Biochemist: The target is a 4-fold beta flower domain-containing protein from Vibrio.

Target sequence: MKSVWTWSGKSLGYIDGEDLWTNKGKHIGKFYEGEIYCSKGTYIGEIMDGERLIYCQEKKHLKSAPFRPYKDQATIKACNDFAGYAMYTGYQGFPDVAQN

Starting nanobody: EVQLVESGGGLVQPGGSLRLSCAASGFTFKFFRMSWVRQAPGKGLEWIGRIRYDGKTKYNPSLESLVTISRDNSKNTLYLQMNSLRAEDTATYYCARVNIVSMGKPGISDLDVWGQGTTVTVSS

In silico complex, binder last:
């Protein structure tokens, strides 16, 4: 398992195989060849700089096949936060998938 | 408004080589995976391969030694290089855009926009 943070440095969750999970154990996305898709098959972002989640605005139209989220896992302890990175043109922060 | 236009087809001798081009317009080409497909006379569609935005490819295993897919994102152009052509490679060749990424193997069902095709005839 590999811990991940938002671009602003907030602990979000972890990657297990091809799956993105929150610290509260919610299955919020699947990776396909470097892009992350939510259960409805909508692009929600990608990893940049090894461990930071970011969203590329020009990729908003990318689709995958939909999938059924796995059952919730146990809540885990969040990692320590990091300092945020400066945002790139054409990018934005990883969306709040708890509401999606 | 999304358009794909193939070119470079024609008559070629057995053993020859040919490079097909596909000009893309109406979408952000550099972010889409792209594919080549062919249809020989009297046959169904045959998936040739797919190229990612970063240049990584996957091919139909039966064609892998004969073809190379490449792209130039600055020119919005997709390429298919074919070598050592045989009469059985006679077909109409189509450029297509990948609409849906699959967690399984890439294929024809993933494609949403197709060009009109360019015909390659391999004959003496």
């Amino acid at each position: 398992m590999k811990s991940v943070w938002t671009w602003s440095g907030k602990s979000l969750g972890y990657i297990d195989g091809e799956d993105l999970w929150t610290n509260k154990g919610k299955h919020i996305g699947k990776f396909y060849e470097g892009e992350i898709y939510c259960s409805k098959g909508t692009y929600i972002g990608e990893i940049m700089d090894g461990e930071r989640l970011i969203y590329c605005q020009e990729k908003k139209h990318l689709k995958s096949a939909p999938f059924r989220p796995y059952k919730d896992q146990a809540t885990i302890k969040a990692c320590n936060d990091f300092a945020g990175y400066a945002m790139y043109t054409g990018y934005q922060g990883f969306p709040d998938v708890a509401q999606n | 408004e999304v358009q794909l236009v193939e070119s470079g087809g024609g008559l070629v001798q057995p053993g020859g080589s040919l490079r097909l081009s596909c000009a893309a317009s109406g979408f952000t080409f550099k972010f889409f995976r792209m594919s080549w497909v062919r249809q020989a006379p009297g046959k169904g569609l045959e998936w040739i391969g797919r190229i990612r935005y970063d240049g990584k490819t996957k091919y139909n295993p039966s064609l892998e030694s004969l073809v190379t897919i490449s792209r130039d994102n600055s020119k919005n152009t997709l390429y298919l290089q074919m070598n050592s052509l045989r009469a059985e490679d006679t077909a109409t060749y189509y450029c297509a855009r990948v609409n849906i990424v699959s967690m399984g193997k890439p294929g024809i069902s993933d494609l949403d926009v197709w060009g009109q095709g360019t015909t390659v005839t391999v004959s003496s």

Structural biologist: All structures and binding changes here are computed predictions, not measurements.

Biochemist: Numbering each chain sequentially, is the binder swap F31L favourable or unfavourable for binding?

Structural biologist: Unfavourable, the prediction says. In CDR1, the binder's Phe31 rests against target Cys56, Glu58 and Lys59. The leucine mutant cannot be placed reliably, so a need for the broad ring is only an inference.

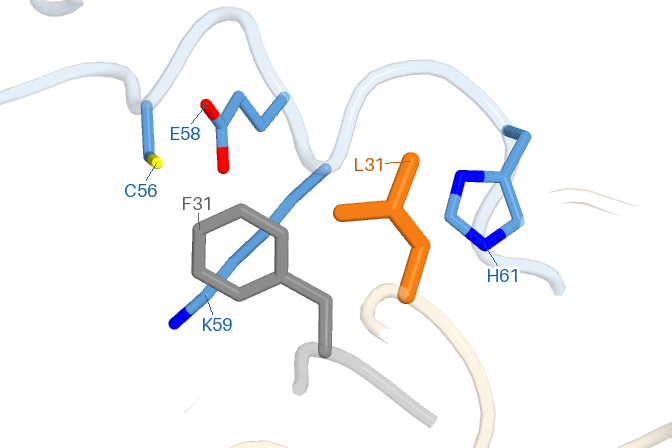
F31L near target Cys56, Glu58, Lys59 and His61, with the old side chain gray, the new one orange and target residues blue. Only one of the repeated predictions is pictured each time, with dashes for its possible hydrogen bonds; a bond that most other predictions lack is treated as absent in the text.

Biochemist: Does I100Y tend to improve or spoil binding?

Structural biologist: It is predicted to improve it greatly, and becomes the baseline. In CDR3, Ile100 meets only target Ser64, whereas tyrosine spans Lys63, Ser64 and Ala65 and hydrogen-bonds to the Ala65 backbone. A large ring with a polar tip seems to suit this loop. Elsewhere, binder Thr28 and Phe32 engage target Glu58, although binder Arg52 and Val101 each lose a hydrogen bond.

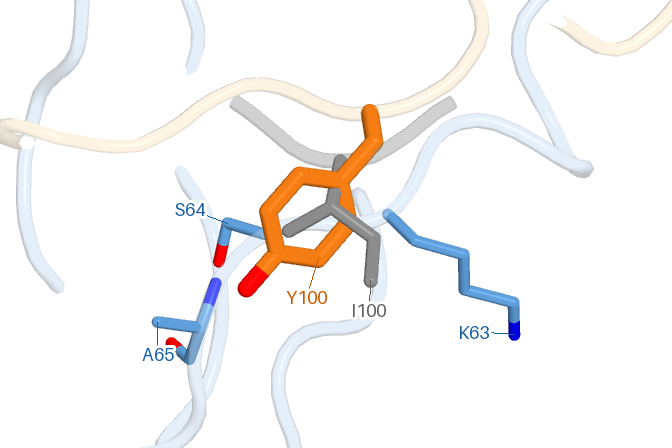
I100Y beside target Lys63, Ser64 and Ala65.

Biochemist: Is R52I/M103R expected to keep, gain or lose binding?

Structural biologist: It is expected to gain, and both swaps join the baseline. In CDR2, Ile52 lies against target Glu33, as arginine does. In CDR3, Arg103 keeps methionine's contact with target Tyr32, adding a salt bridge to Glu18 and a hydrogen bond to the target's Phe31 backbone, despite the nearby positive Lys30. Neither swap can take the credit alone.

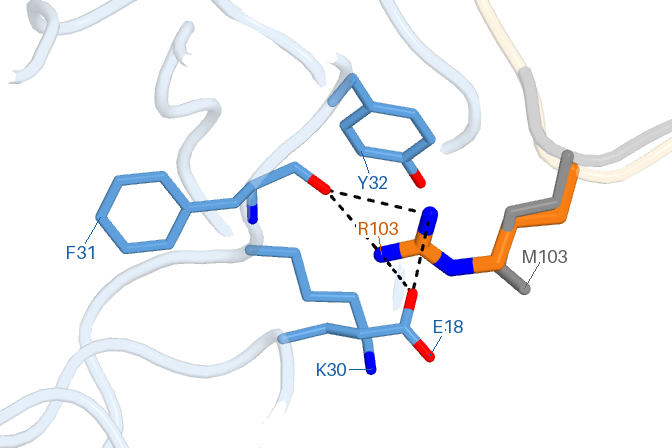
M103R among target Glu18, Lys30, Phe31 and Tyr32.

Biochemist: Does N99D/R103N hurt binding?

Structural biologist: No, it is modelled as essentially neutral, so the baseline stays. Binder position 99 bonds to target Lys63 backbone to backbone with either side chain. Asn103 gives up the salt bridge and only grazes target Tyr32, suggesting that arginine's contacts are dispensable, unless Asp99 compensates.

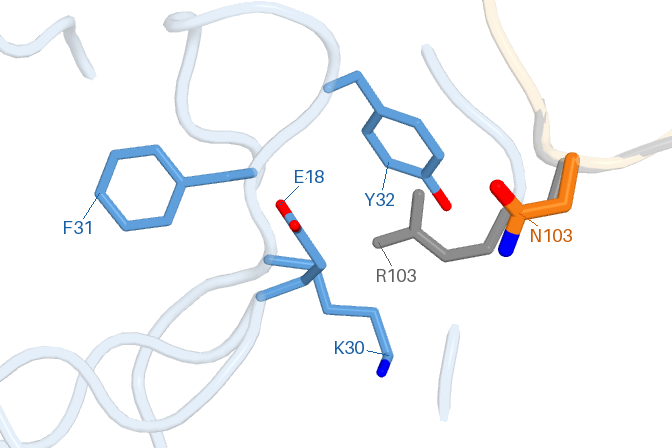
R103N among target Glu18, Lys30, Phe31 and Tyr32.

Biochemist: Is R50E favourable or unfavourable?

Structural biologist: Strongly unfavourable for predicted binding. Arg50 in CDR2 forms a salt bridge with target Glu33; glutamate finds no lasting partner, and binder Arg33 loses its own bridge to Glu33. An acid facing this acidic patch is probably repelled.

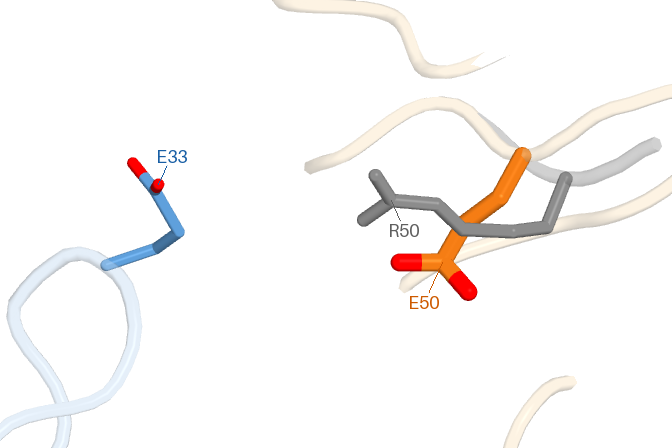
R50E near target Glu33.

Biochemist: Would I52L improve or spoil binding?

Structural biologist: It is predicted to spoil it. Both isomers sit against target Glu33, and binder Arg33 even gains a hydrogen bond to that residue's backbone. The contacts don't explain the decline.

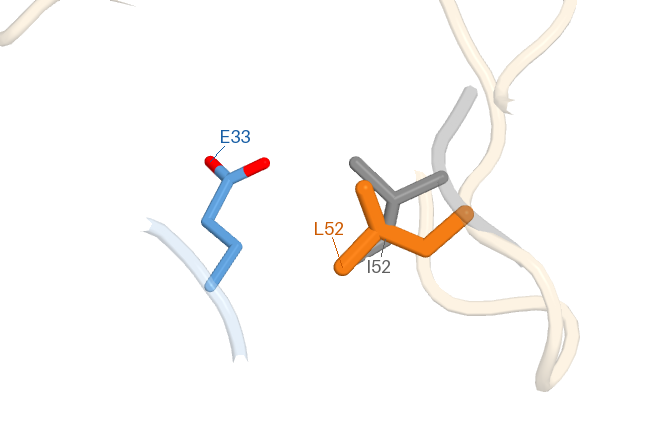
I52L beside target Glu33.

Biochemist: Should T28N keep, gain or lose binding?

Structural biologist: Expect a large loss. Thr28 in CDR1 holds target Glu58 through backbone and side-chain hydrogen bonds, while asparagine hardly meets it. Being polar seems insufficient; the placement of threonine's hydroxyl probably matters.

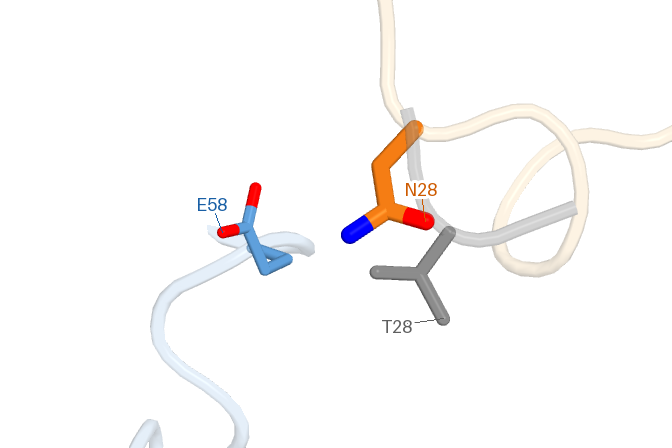
T28N beside target Glu58.

Biochemist: Before I order R103P, does it hurt binding?

Structural biologist: Yes, predicted binding suffers. Proline trades arginine's contacts for one with target Ala65, and binder Val101 loses touch with target Ser64. Since the Asn103 mutant also lacks the salt bridge yet holds up, proline's backbone constraint is the likelier cause.

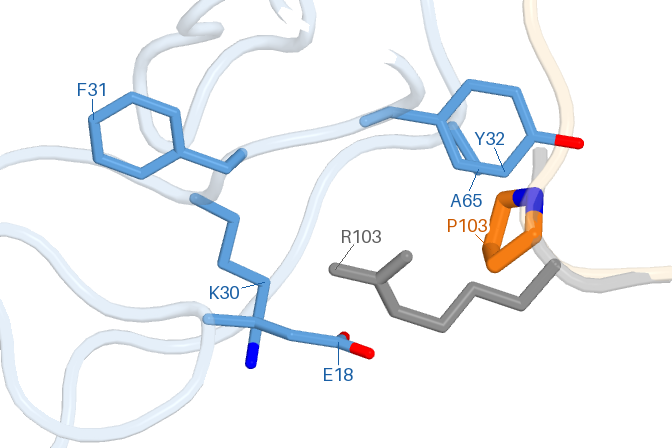
R103P with target Glu18, Lys30, Phe31, Tyr32 and Ala65.

Biochemist: Would you call Y53F/R103I favourable or unfavourable?

Structural biologist: Neither; it looks neutral in the prediction and isn't kept. Without its hydroxyl, CDR2 residue 53 loses a hydrogen bond to the target's Glu33 backbone and leans on Glu35 instead. Ile103 retains only the contact with target Tyr32. The lost polar bonds may matter little, or the swaps may offset each other.

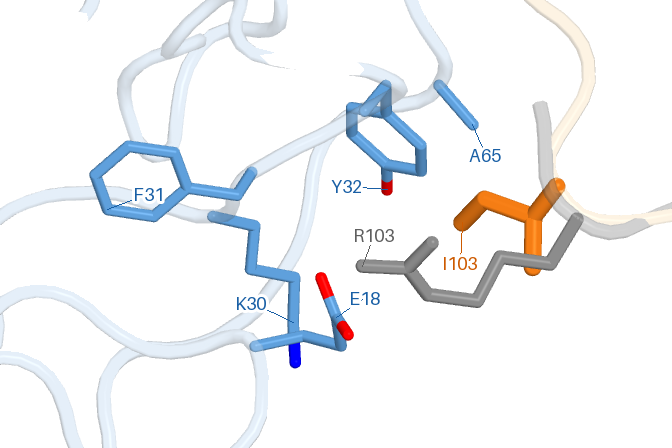
R103I with target Glu18, Lys30, Phe31, Tyr32 and Ala65.

Biochemist: Does R33Y/V101L improve binding or spoil it?

Structural biologist: It spoils predicted binding badly. In the baseline, binder Arg33 bridges to target Glu33 and Glu35. Binder Val101 nestles against target Tyr32, Tyr37 and Ser64, pairing its backbone with Lys63 and Ala65. Lost charge or crowding by leucine could be responsible, but the mutant has no trustworthy placement, and the swaps aren't separated.

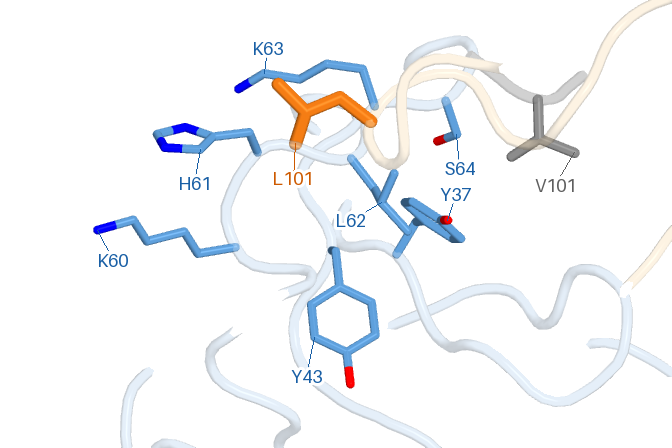
V101L laid onto the baseline's pose, near target Tyr37, His61, Leu62, Lys63 and Ser64.

Biochemist: Is Y53K/R103E likely to keep, gain or lose binding?

Structural biologist: It is expected to keep it, leaving the baseline unchanged. Lys53 replaces tyrosine's hydrogen bond with a salt bridge to target Glu35, but approaches the target's positive Lys59. Glu103 still touches target Tyr32. Tolerating this reversal suggests that position 103 needn't be positive.

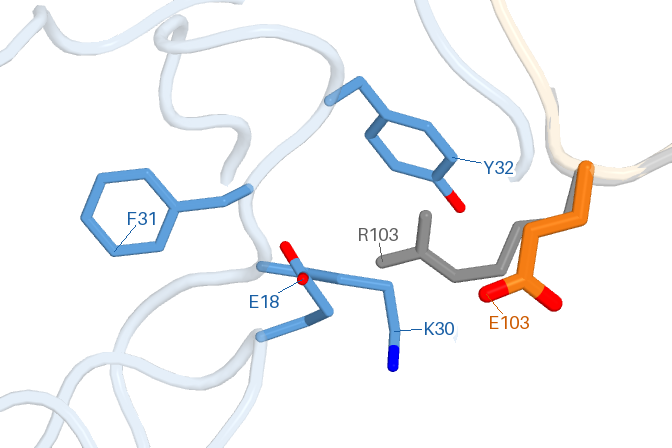
R103E among target Glu18, Lys30, Phe31 and Tyr32.

Biochemist: Does binding suffer with Y53F/N99Y?

Structural biologist: No, the pair is predicted to help, and this mutant becomes the baseline. Phe53 exchanges the hydrogen bond for packing against target Glu33 and Glu35. Tyr99 keeps the backbone bond to target Lys63 and now also lies against that residue. Both rings plausibly cover the carbon stretches of charged side chains, though their separate contributions are unknown.

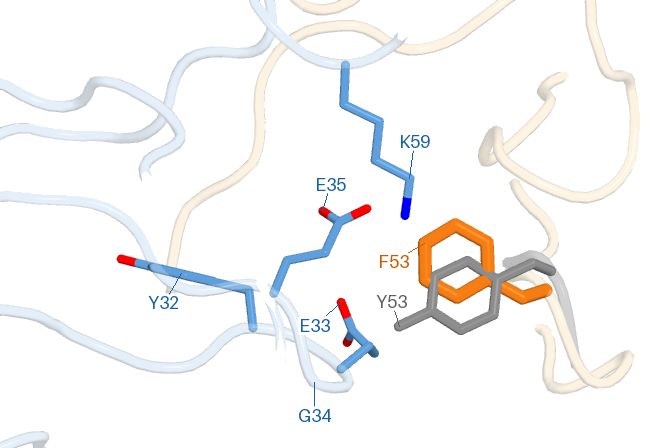
Y53F with target Tyr32, Glu33, Gly34, Glu35 and Lys59.

Biochemist: Is F27R/S102W favourable or unfavourable?

Structural biologist: Very unfavourable, as modelled. Binder Phe27 only brushes target Glu58, and binder Ser102 skims target Tyr32 and Ala65; neither replacement makes a stable contact. Glu58 also loses its hydrogen bonds with binder Thr28 and its packing with binder Phe32. The original residues may therefore support the shape of their loops.

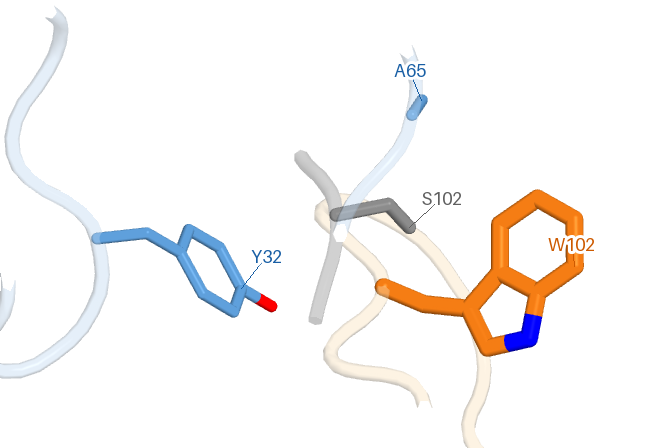
S102W, from F27R/S102W, near target Tyr32 and Ala65.

Biochemist: Does F32P/S102W tend to improve or spoil binding?

Structural biologist: It is predicted to spoil it severely. Binder Phe32 normally sits against target Glu58, His61 and Leu62, and the mutant yields no dependable arrangement. Proline removes that ring and may distort CDR1, but Trp102, shared with the previous mutant, could also be to blame.

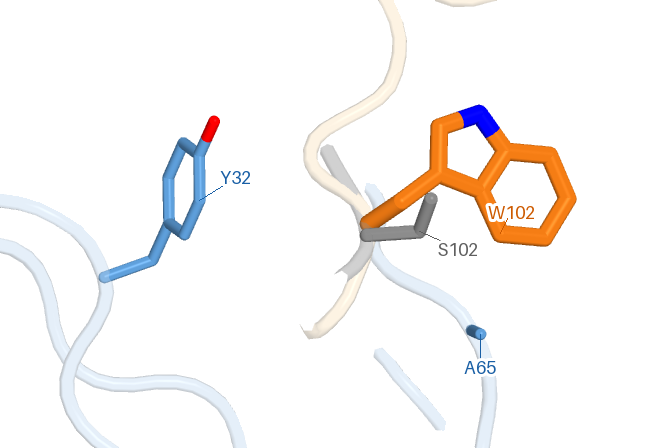
S102W, from F32P/S102W, near target Tyr32 and Ala65.

Biochemist: Would R33K/Y100S keep, gain or lose binding?

Structural biologist: It is expected to lose a great deal. Lys33 preserves the bridges to target Glu33 and Glu35, but not the hydrogen bond to the Tyr32 backbone. Ser100 touches target Lys63 while abandoning Ser64 and Ala65. That fits tyrosine's earlier benefit, although lysine may add to the loss.

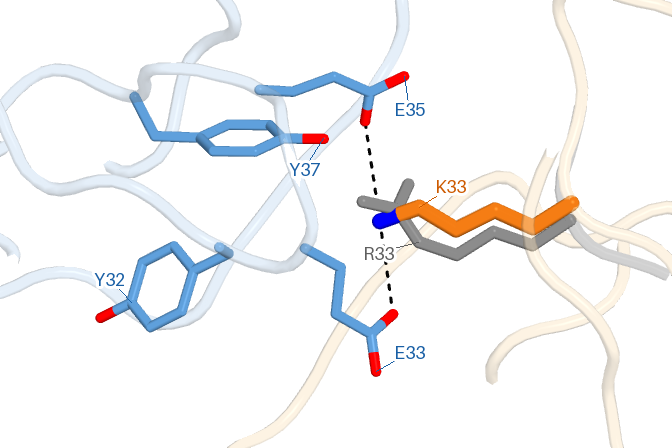
R33K with target Tyr32, Glu33, Glu35 and Tyr37.

Biochemist: Does I52L/Y99L hurt binding?

Structural biologist: Yes, predicted binding falls sharply. Leu52 still meets target Glu33. Leu99 keeps the backbone bond to target Lys63 but shifts its packing to His61, while binder Val101 loses contacts with target Ser64 and Ala65. I52L is unfavourable alone, so Leu99 cannot be assigned all the blame.

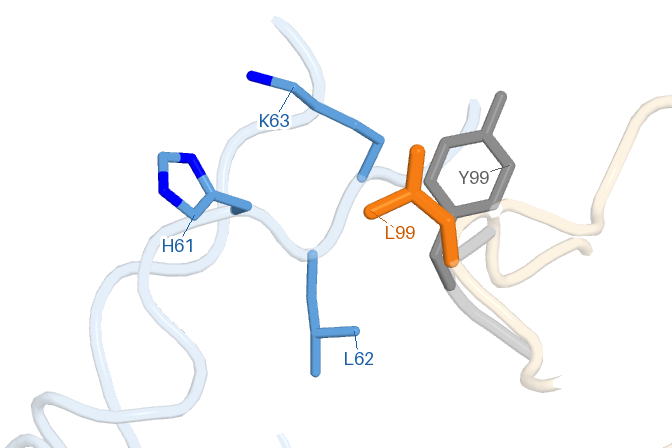
Y99L beside target His61, Leu62 and Lys63.

Biochemist: Which design comes out best overall?

Structural biologist: The one carrying R52I/Y53F/N99Y/I100Y/M103R. Its predicted binding is far better than the starting nanobody's, and its interface is modelled with confidence.

Final sequence: EVQLVESGGGLVQPGGSLRLSCAASGFTFKFFRMSWVRQAPGKGLEWIGRIIFDGKTKYNPSLESLVTISRDNSKNTLYLQMNSLRAEDTATYYCARVYYVSRGKPGISDLDVWGQGTTVTVSS

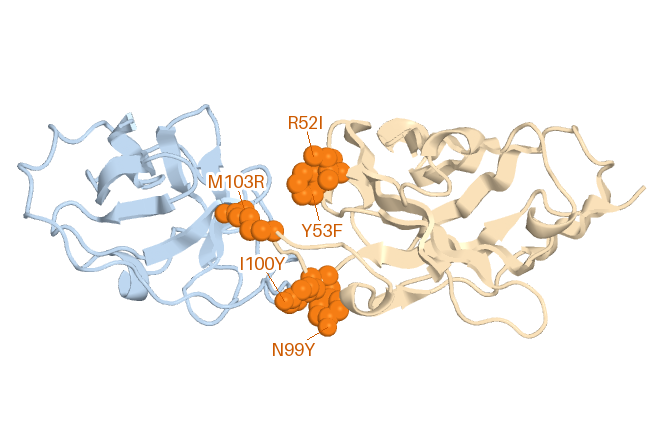
The final complex, with the target pale blue, the binder pale orange and side chains that differ from the start as orange spheres.

Biochemist: What does this target want from a binder?

Structural biologist: The predictions favour a CDR3 whose backbone pairs with the target's Lys63 to Ala65 stretch, with tyrosine at 100 as the clearest gain, flanked by Tyr99 and compact Val101. In CDR1, they favour Thr28's hydroxyl and the rings of Phe31 and Phe32 around target Glu58. The target's acidic Glu33 and Glu35 suit a positive binder Arg33, with hydrophobic Ile52 and Phe53 alongside. Binder position 103 appears fairly permissive.

In the binder, they argue against glutamate at 50, leucine at 31 or 52, asparagine at 28 and proline at 103. Tryptophan at 102, proline at 32, arginine at 27 and replacing Arg33 or Val101 also look risky, though that evidence comes only from paired swaps.